The target is a Tir chaperone protein (CesT) family protein from Succinivibrio.

Target sequence: MEGVEIIRAFGEKLGIELELDNANSCSFQADDVVVTITALSEIDQIVISGDLGTPPAEQLEHLYKMMLEANHLYTSTFGATLSLNSENDHFALCKVLPCRALDNEIFYSEMESFISICDTWFKVIRNYRSMVTDFPDKKMEEIFEPANFIPV

Starting binder sequence: QEEANVRVFVREYKDVKFGDETVTLYVVYLEINGKEYEINEVYFSDDPSSRERLSRIIFLAEEIAEQLKRLLRQ

Backbone model:
């Protein structure tokens, strides 16, 4: 099926009128995440993205590492990619779907999964500072780590 | 070396009204040093897709917990 037809059928199934713009793109709100669907007809693909919000002001190095690890072999993204959108400086989840692998039921299942994964990462990112700043880091003077091959 | 105290748990709420239906709600949490953070909700029905969704979210939560444990040991 063609990507535009798949997107329109998806909107009908949800009871939402999805209007495609000049770039064959549309957006809708899924809980706290805005999801954008784009049909790239020239290469027979659908690209979906979810806006995961503004990065926290501090501890970005650790969060970036966690997100990069999640992308490795897609273990914590289920085939999607965590990224930074340079246009608005927000984190995003992105996934590419070849249209020839899609029908309306498969696309609905992919969207349902994608939205669920967005919801999880949105909440992790939103709460990240609290999650990592509540760890006590006292009394570490007696701990040393031999994995760095440091002579004792 | 001791790992950070990060774990996944799930709360079950039976007989939740969702439109005209009665469903079970599962809320998946991360617990970090006694604090709880909700990371997903699954409205569970008898169809197989509900079971698959819940399993997927629990797996994702466990993966994130492991990533946090490794990150916070540094």
């Amino acid at each position: 099926m063609e990507g535009v037809e798949i997107i329109r059928a998806f909107g009908e199934k949800l009871g939402i009128e999805l209007e495609l713009d000049n770039a064959n793109s549309c957006s809708f709100q899924a809980d706290d995440v805005v999801v954008t669907i784009t049909a790239l007809s020239e290469i027979d693909q659908i690209v979906i993205s979810g806006d995961l919000g503004t990065p926290p002001a501090e501890q970005l190095e650790h969060l970036y590492k966690m997100m990069l690890e999640a992308n490795h072999l897609y273990t914590s993204t289920f085939g999607a990619t965590l990224s930074l959108n340079s246009e608005n400086d927000h984190f995003a989840l992105c996934k590419v779907l070849p249209c020839r692998a899609l029908d309306n039921e498969i696309f609905y299942s992919e969207m349902e999964s994608f939205i669920s994964i967005c919801d999880t990462w949105f909440k992790v990112i939103r709460n990240y500072r609290s999650m990592v700043t509540d760890f006590p880091d006292k009394k570490m003077e007696e701990i040393f780590e031999p994995a760095n091959f440091i002579p004792v | 070396q001791e790992e950070a105290n990060v774990r996944v748990f799930v709360r079950e709420y039976k007989d939740v009204k969702f439109g005209d239906e009665t469903v079970t709600l599962y809320v998946v949490y991360l617990e970090i040093n006694g604090k709880e953070y909700e990371i997903n909700e699954v409205y569970f029905s008898d169809d197989p897709s509900s079971r698959e969704r819940l399993s997927r979210i629990i797996f994702l939560a466990e993966e994130i917990a492991e990533q946090l444990k490794r990150l916070l040991r540094q």

All structures and binding effects described here come from computational prediction, not laboratory measurement.

## Design 1: positions 5 and 35

The starting binder, our first reference, receives p.Asn5Asp and p.Lys35Gln. Its Asn5 grazes target Phe135, and Lys35 forms a salt bridge with target Asp134. With these mutations, the target is predicted to find it about as tight a partner, so the reference stays. Neither new residue keeps a steady contact, suggesting the salt bridge is dispensable.

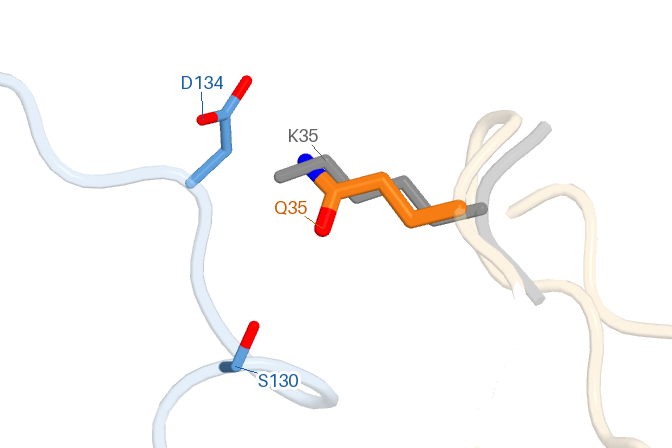
Close-up of p.Lys35Gln with target Ser130 and Asp134, showing old side chains in gray, new in orange and target residues in blue. Here and below, any dashes link polar atoms that lie close in one sampled model; a bond that most other predictions lack is treated as absent in the text.

## Design 2: positions 56 and 64

The mutations p.Arg56Gln and p.Ile64Ala sit on the binder's helix, where Arg56 rests against target Phe78 and Ile64 against target Trp121 and Val124. The predicted outcome is far weaker binding than the reference, and both are dropped. The model cannot place this binder reliably. Alanine may leave a cavity in a hydrophobic patch, though glutamine could also contribute.

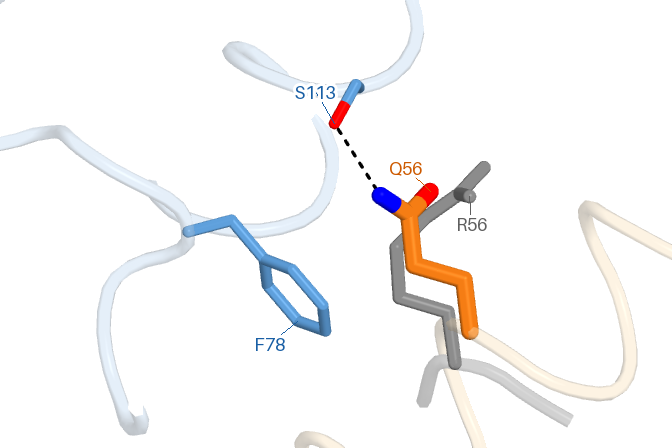
Close-up of p.Arg56Gln with target Phe78 and Ser113.

## Design 3: positions 38 and 56

Here p.Glu38Gln replaces a strand residue that forms a salt bridge with target Lys123, and p.Arg56Val replaces the arginine against target Phe78. This variant is predicted to bind less strongly and is set aside. Gln38 only brushes Lys123, Val56 still meets Phe78, and binder Ile39 loses its packing against target Thr120. The missing charge pair or valine's poor helix propensity could be responsible.

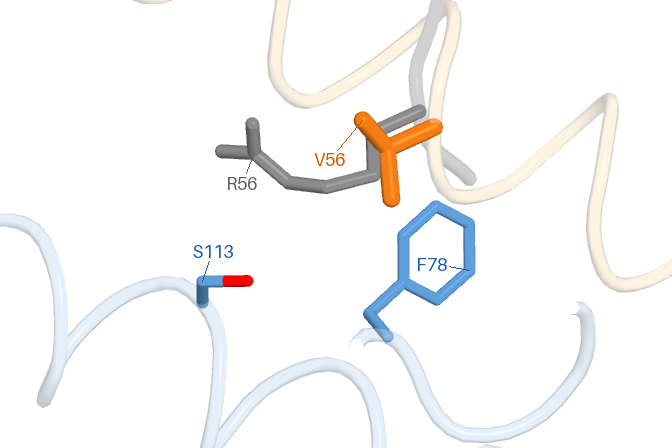
Close-up of p.Arg56Val with target Phe78 and Ser113.

## Design 4: positions 4, 6 and 37

This design combines p.Ala4Tyr, p.Val6Ile and p.Tyr37Leu. Ala4 touches target Phe135, and Val6 has no steady partner. Tyr37 lies against target Asn127, Ser130 and Met131, hydrogen bonding to Ser130 and Asp134. Adding these mutations should make little difference to predicted binding, and the reference stays.

In a shifted pose, Tyr4 contacts target Val132 and hydrogen bonds to its backbone, while Ile6 stays uninvolved. Leu37 retains Asn127 and Met131. Tyrosine's hydrogen bonds at 37 may be unnecessary, or new contacts may compensate.

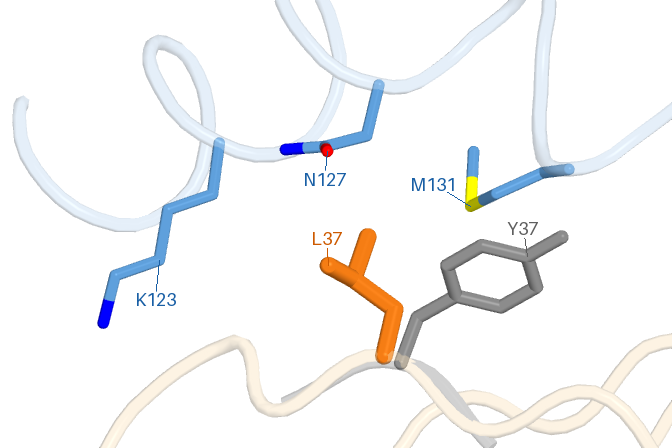
Close-up of p.Tyr37Leu with target Lys123, Asn127 and Met131, the old binder superimposed on the new pose.

## Design 5: positions 57 and 68

The helix receives p.Ile57Leu and p.Leu68Ala. Ile57 sits against target Ser116, and Leu68 against target Met66. With both built in, the target is expected to find a far looser partner, and neither is kept. No trustworthy pose emerges. Removing most of Leu68's hydrophobic bulk is a more plausible cause than exchanging isomers at 57.

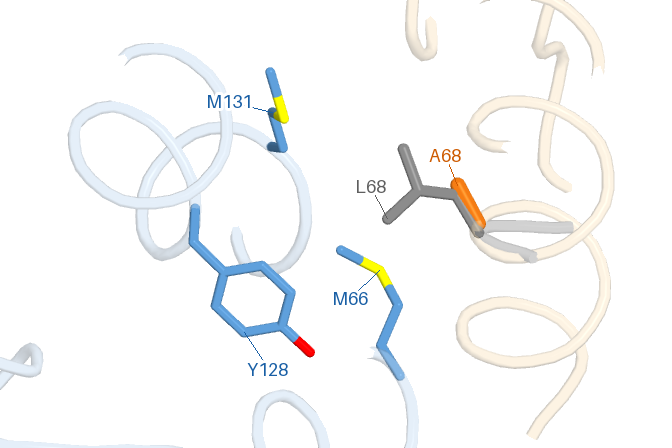
Close-up of p.Leu68Ala with target Met66, Tyr128 and Met131, the variant superimposed on the reference pose.

## Design 6: positions 60 and 71

Next come p.Leu60Lys and p.Leu71Val. Leu60 nestles among target Ser76, Phe78, Ile117 and Thr120, while Leu71 meets target His62 and Tyr128. The predicted result is a binder far looser than the reference, which stays. Its placement is too uncertain to assign contacts. Burying lysine's charge in a largely nonpolar site is probably costly, and the smaller valine may add to the loss.

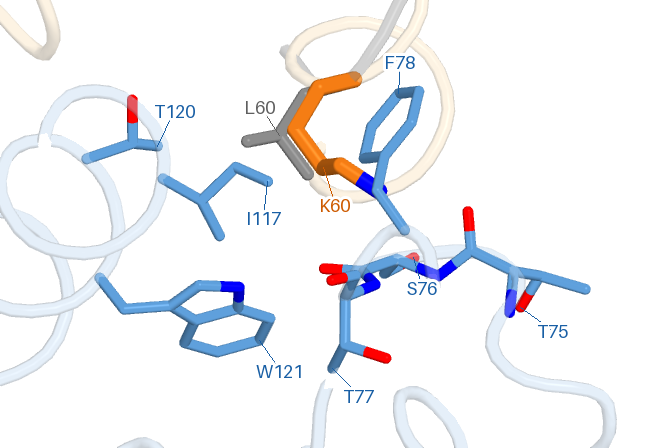
Close-up of p.Leu60Lys with target Thr75, Ser76, Thr77, Phe78, Ile117, Thr120 and Trp121, the variant superimposed on the reference pose.

## Design 7: positions 37 and 63

The mutation p.Tyr37Phe removes the hydroxyl from the ring lying against target Asn127, Ser130 and Met131. Alongside it, p.Glu63Arg replaces a helix residue that skims target Thr75 and Ser76. The variant is expected to bind more strongly and becomes the reference.

Phe37 keeps the packing without the hydrogen bonds. Arg63 rests on target Thr75 and hydrogen bonds to its side chain and backbone. Arginine's reach and hydrogen bond donors plausibly suit this polar loop, although neither mutation is tested alone.

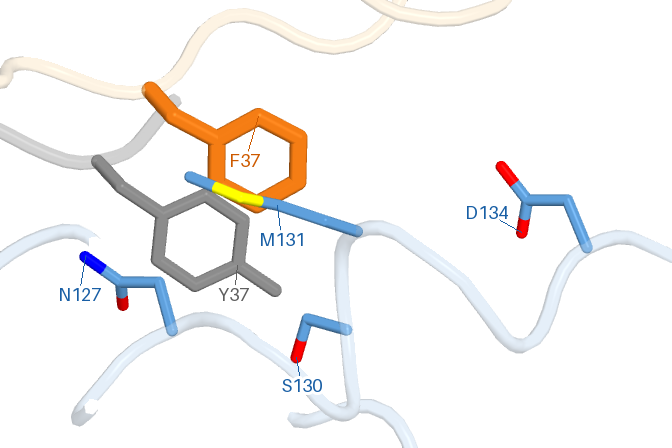
Close-up of p.Tyr37Phe with target Asn127, Ser130, Met131 and Asp134.

## Design 8: positions 36 and 37

The binder's strand receives p.Glu36Gln and p.Phe37Ser. Glu36 has no steady partner, whereas Phe37 covers target Asn127, Ser130 and Met131. Adding the pair is expected to weaken binding, so it is dropped.

Gln36 remains uninvolved and Ser37 reaches only Met131. Binder Lys35 trades target Asp134 for Ser130, and binder Ile39 loses its backbone hydrogen bond to target Thr120. Serine is probably too small to cover this stretch of target helix.

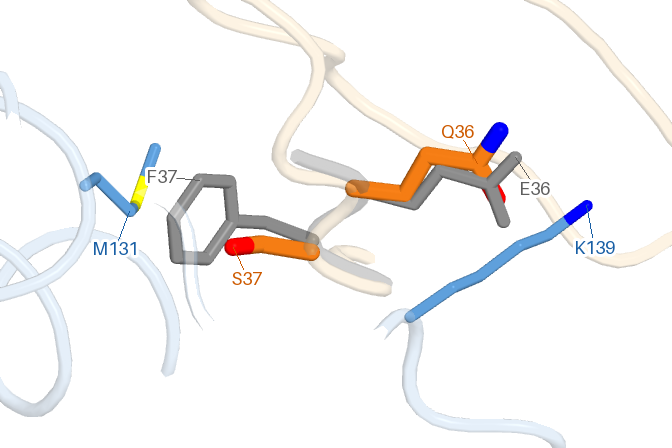
Close-up of p.Phe37Ser and p.Glu36Gln with target Met131 and Lys139, the old binder superimposed on the new pose.

## Design 9: positions 37 and 59

Here p.Phe37Met replaces the same ring, and p.Phe59Tyr alters a helix residue touching target Phe78. With these changes, the target is predicted to find a looser partner, and the reference stays.

The pose moves, with Met37 meeting target Val124, Asn127 and Met131, and Tyr59 still against Phe78. Binder Arg63 loses a hydrogen bond to target Thr75. Flexible methionine may seat the strand less well, but the added hydroxyl at 59 could also matter.

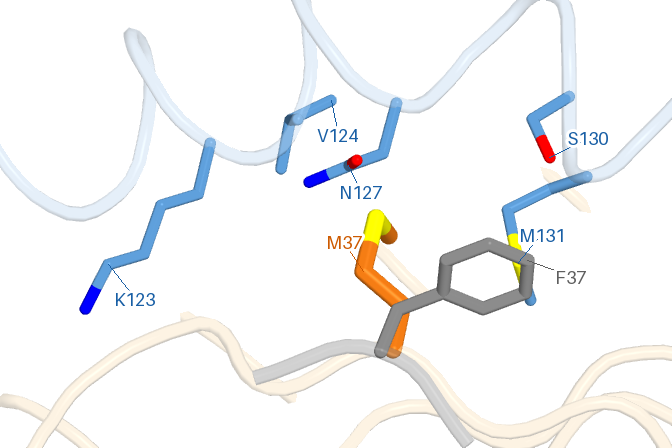
Close-up of p.Phe37Met with target Lys123, Val124, Asn127, Ser130 and Met131.

## Design 10: positions 63, 64 and 70

This design carries p.Arg63Thr, p.Ile64Phe and p.Arg70Lys. Arg63 hydrogen bonds to target Thr75, Ile64 contacts target Trp121 and Val124, and Arg70 pairs with target Glu69. The computed outcome is far looser binding than the reference, and none is kept.

Thr63 merely grazes target Ser76, and Lys70 loses the salt bridge. Phe64 leaves Trp121, contacting target Met66, Val124 and Met131. Binder Ile39 and Asn40 also lose hydrogen bonds. The bulky ring may disturb the fit while the other mutations remove polar anchors.

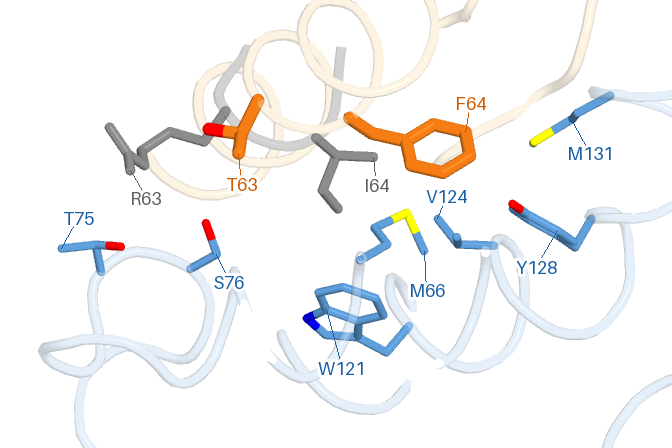
Close-up of p.Ile64Phe and p.Arg63Thr with target Met66, Thr75, Ser76, Trp121, Val124, Tyr128 and Met131.

## Design 11: positions 32 and 71

The mutations are p.Ile32Val and p.Leu71Ile. Ile32, on a strand, touches target Met131, and Leu71 now meets target His62, Met66 and Tyr128. This variant is predicted to bind more strongly and becomes the reference. Both new residues keep the same partners, while binder Lys35 switches from target Asp134 to the Ser130 backbone. The contacts do not explain the gain.

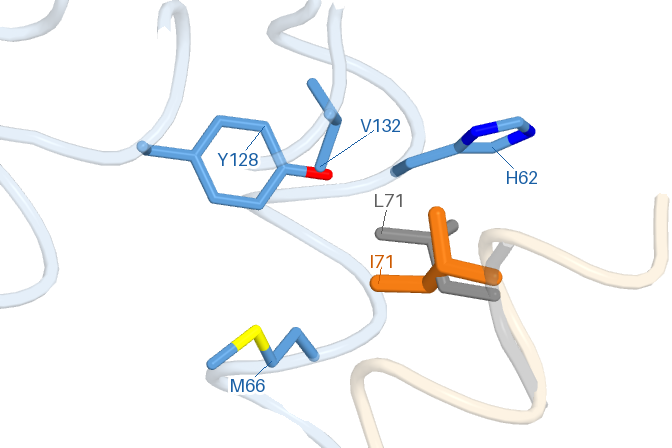
Close-up of p.Leu71Ile with target His62, Met66, Tyr128 and Val132.

## Design 12: positions 39, 57 and 67

This design combines p.Ile39Val, p.Ile57Leu and p.Gln67Tyr. Ile39 rests on target Thr120 and Ile57 on target Ser116. Gln67 touches target Met66 and hydrogen bonds to its backbone. Adding these mutations should tighten predicted binding, and all are carried into the new reference.

Val39 keeps Thr120, which Leu57 only brushes. Tyr67 spreads across target Met66, Glu69, Ala70 and Ser76, hydrogen bonding to Ser76. A broad ring with a polar tip plausibly suits this mixed surface, though its contribution is not isolated. Leucine's tolerance at 57 also points to p.Leu68Ala as the trouble in design 5.

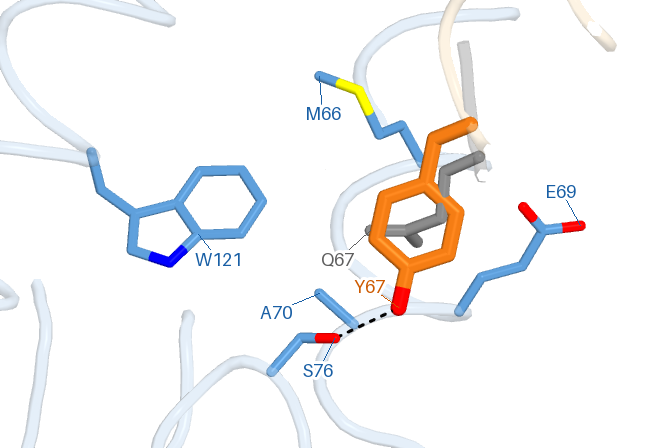
Close-up of p.Gln67Tyr with target Met66, Glu69, Ala70, Ser76 and Trp121.

## Design 13: positions 3 and 53

Next are p.Glu3Pro and p.Arg53Lys. Glu3, in a loop, has no steady partner, and Arg53 now only grazes target Glu112. With both in place, the target is expected to find an essentially unchanged partner, so the reference stays. Neither replacement makes a lasting contact, suggesting both positions are peripheral.

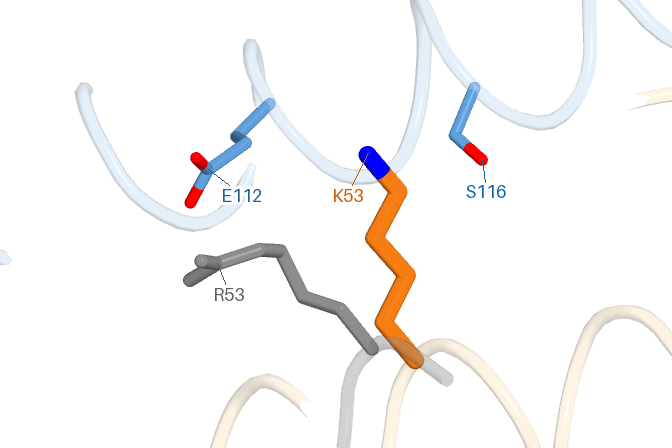
Close-up of p.Arg53Lys with target Glu112 and Ser116.

## Design 14: positions 33 and 74

The mutations p.Asn33Thr and p.Gln74Phe affect a loop residue brushing target Pro136 and a terminal residue with no steady contact. The modelled outcome is a binder looser than the reference, and both are dropped. Thr33 still skims Pro136, Phe74 finds no partner, and binder Leu60 gains target Trp121. These contacts leave the loss unexplained.

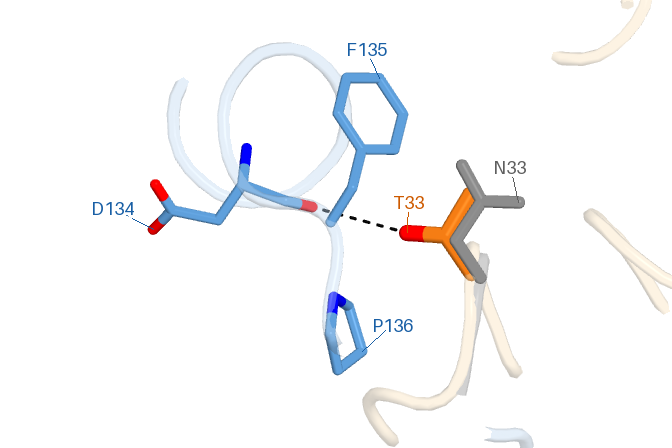
Close-up of p.Asn33Thr with target Asp134, Phe135 and Pro136, the old binder superimposed on the new pose.

## Design 15: positions 4 and 53

Here p.Ala4Pro accompanies p.Arg53Lys. Ala4 now has no steady partner, and Arg53 skims target Glu112. The variant is expected to bind about as strongly, leaving the reference in place. Pro4 stays uninvolved, Lys53 forms a salt bridge with Glu112, and binder Arg56 hydrogen bonds to target Ser113. Such polar contacts may gain little over contact with water.

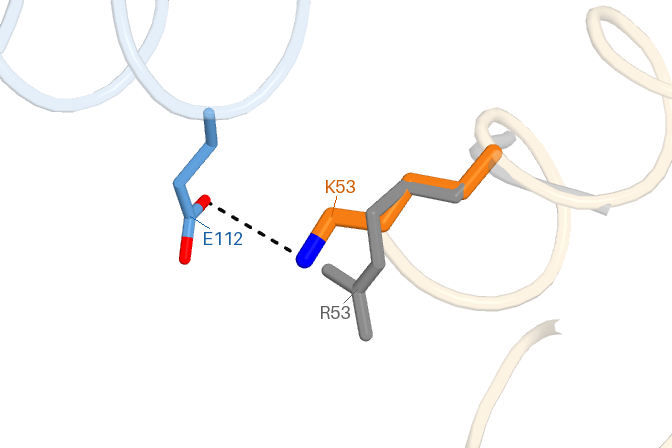
Close-up of p.Arg53Lys with target Glu112.

## Design 16: positions 39 and 57

This design pairs p.Val39Glu with p.Leu57Val. Val39 lies against target Thr120, which Leu57 touches lightly. Adding them is predicted to weaken binding, and neither is kept.

Glu39 makes a backbone hydrogen bond to Thr120 but loses the packing. Val57 grazes target Ser116, and binder Leu68 leaves target Met131. A carboxylate may fit poorly where nonpolar side chains sit, and valine may destabilize the helix.

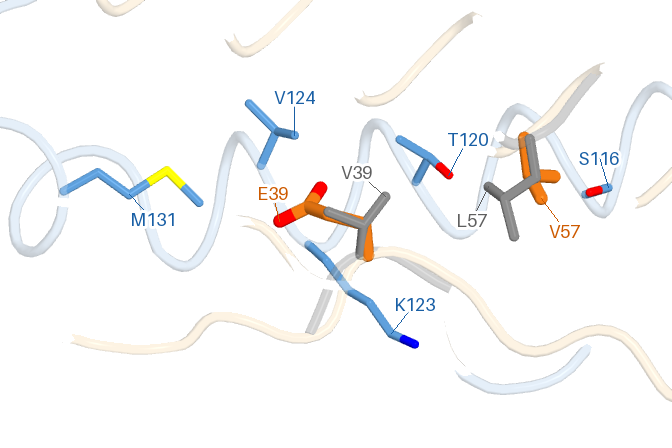
Close-up of p.Val39Glu and p.Leu57Val with target Ser116, Thr120, Lys123, Val124 and Met131.

## Design 17: positions 11 and 53

The mutations are p.Arg11Lys and p.Arg53Lys. Arg11 has no steady partner, and Arg53 grazes target Glu112. With these built in, the target is predicted to find an equally tight partner, or nearly so, and the reference stays. Lys11 remains uninvolved and Lys53 brushes target Ser116. Lysine's contacts at 53 vary between designs with similar outcomes, suggesting they matter little.

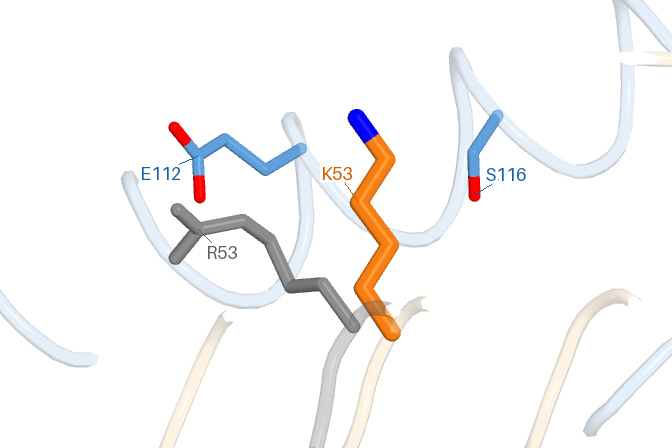
Close-up of p.Arg53Lys with target Glu112 and Ser116.

## What the target favors

Design 12 is the best overall, with a confidently modelled interface and far stronger predicted binding than the start. It carries p.Ile32Val, p.Tyr37Phe, p.Ile39Val, p.Ile57Leu, p.Glu63Arg, p.Gln67Tyr and p.Leu71Ile.

Final binder sequence: QEEANVRVFVREYKDVKFGDETVTLYVVYLEVNGKEFEVNEVYFSDDPSSRERLSRLIFLAERIAEYLKRILRQ

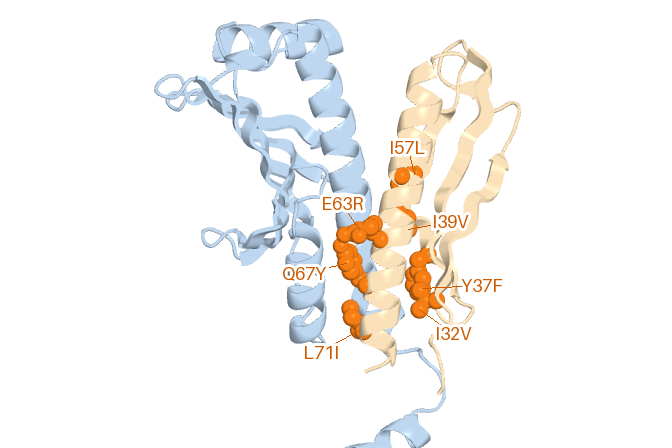
The final complex, with the target pale blue, the binder pale orange and side chains differing from the start as orange spheres.

Because mutations come in groups, individual preferences are inferences. On the binder's helix, the predictions favor aliphatic side chains: Leu60 against target Phe78 and Thr120, Ile64 against Trp121 and Val124, Leu68 against Met131, and Ile71 against His62, Met66 and Tyr128. Around these, they favor binder Arg56 and Phe59 at target Phe78, Arg63 donating hydrogen bonds to Thr75 and Ser76, Tyr67 spanning Met66 to Ser76, and Arg70 pairing with Glu69.

On the strands, they favor binder Phe37 over target Asn127, Ser130 and Met131, Glu38 opposite Lys123, and small hydrophobic residues at 32 and 39. Binder Asn40, never varied, hydrogen bonds to target Ser116 and Thr120.

The predictions argue against charge at binder positions 39 and 60, alanine at 64 or 68, a bulky ring at 64, and serine at 37. The salt bridges from binder positions 35 and 53 appear optional.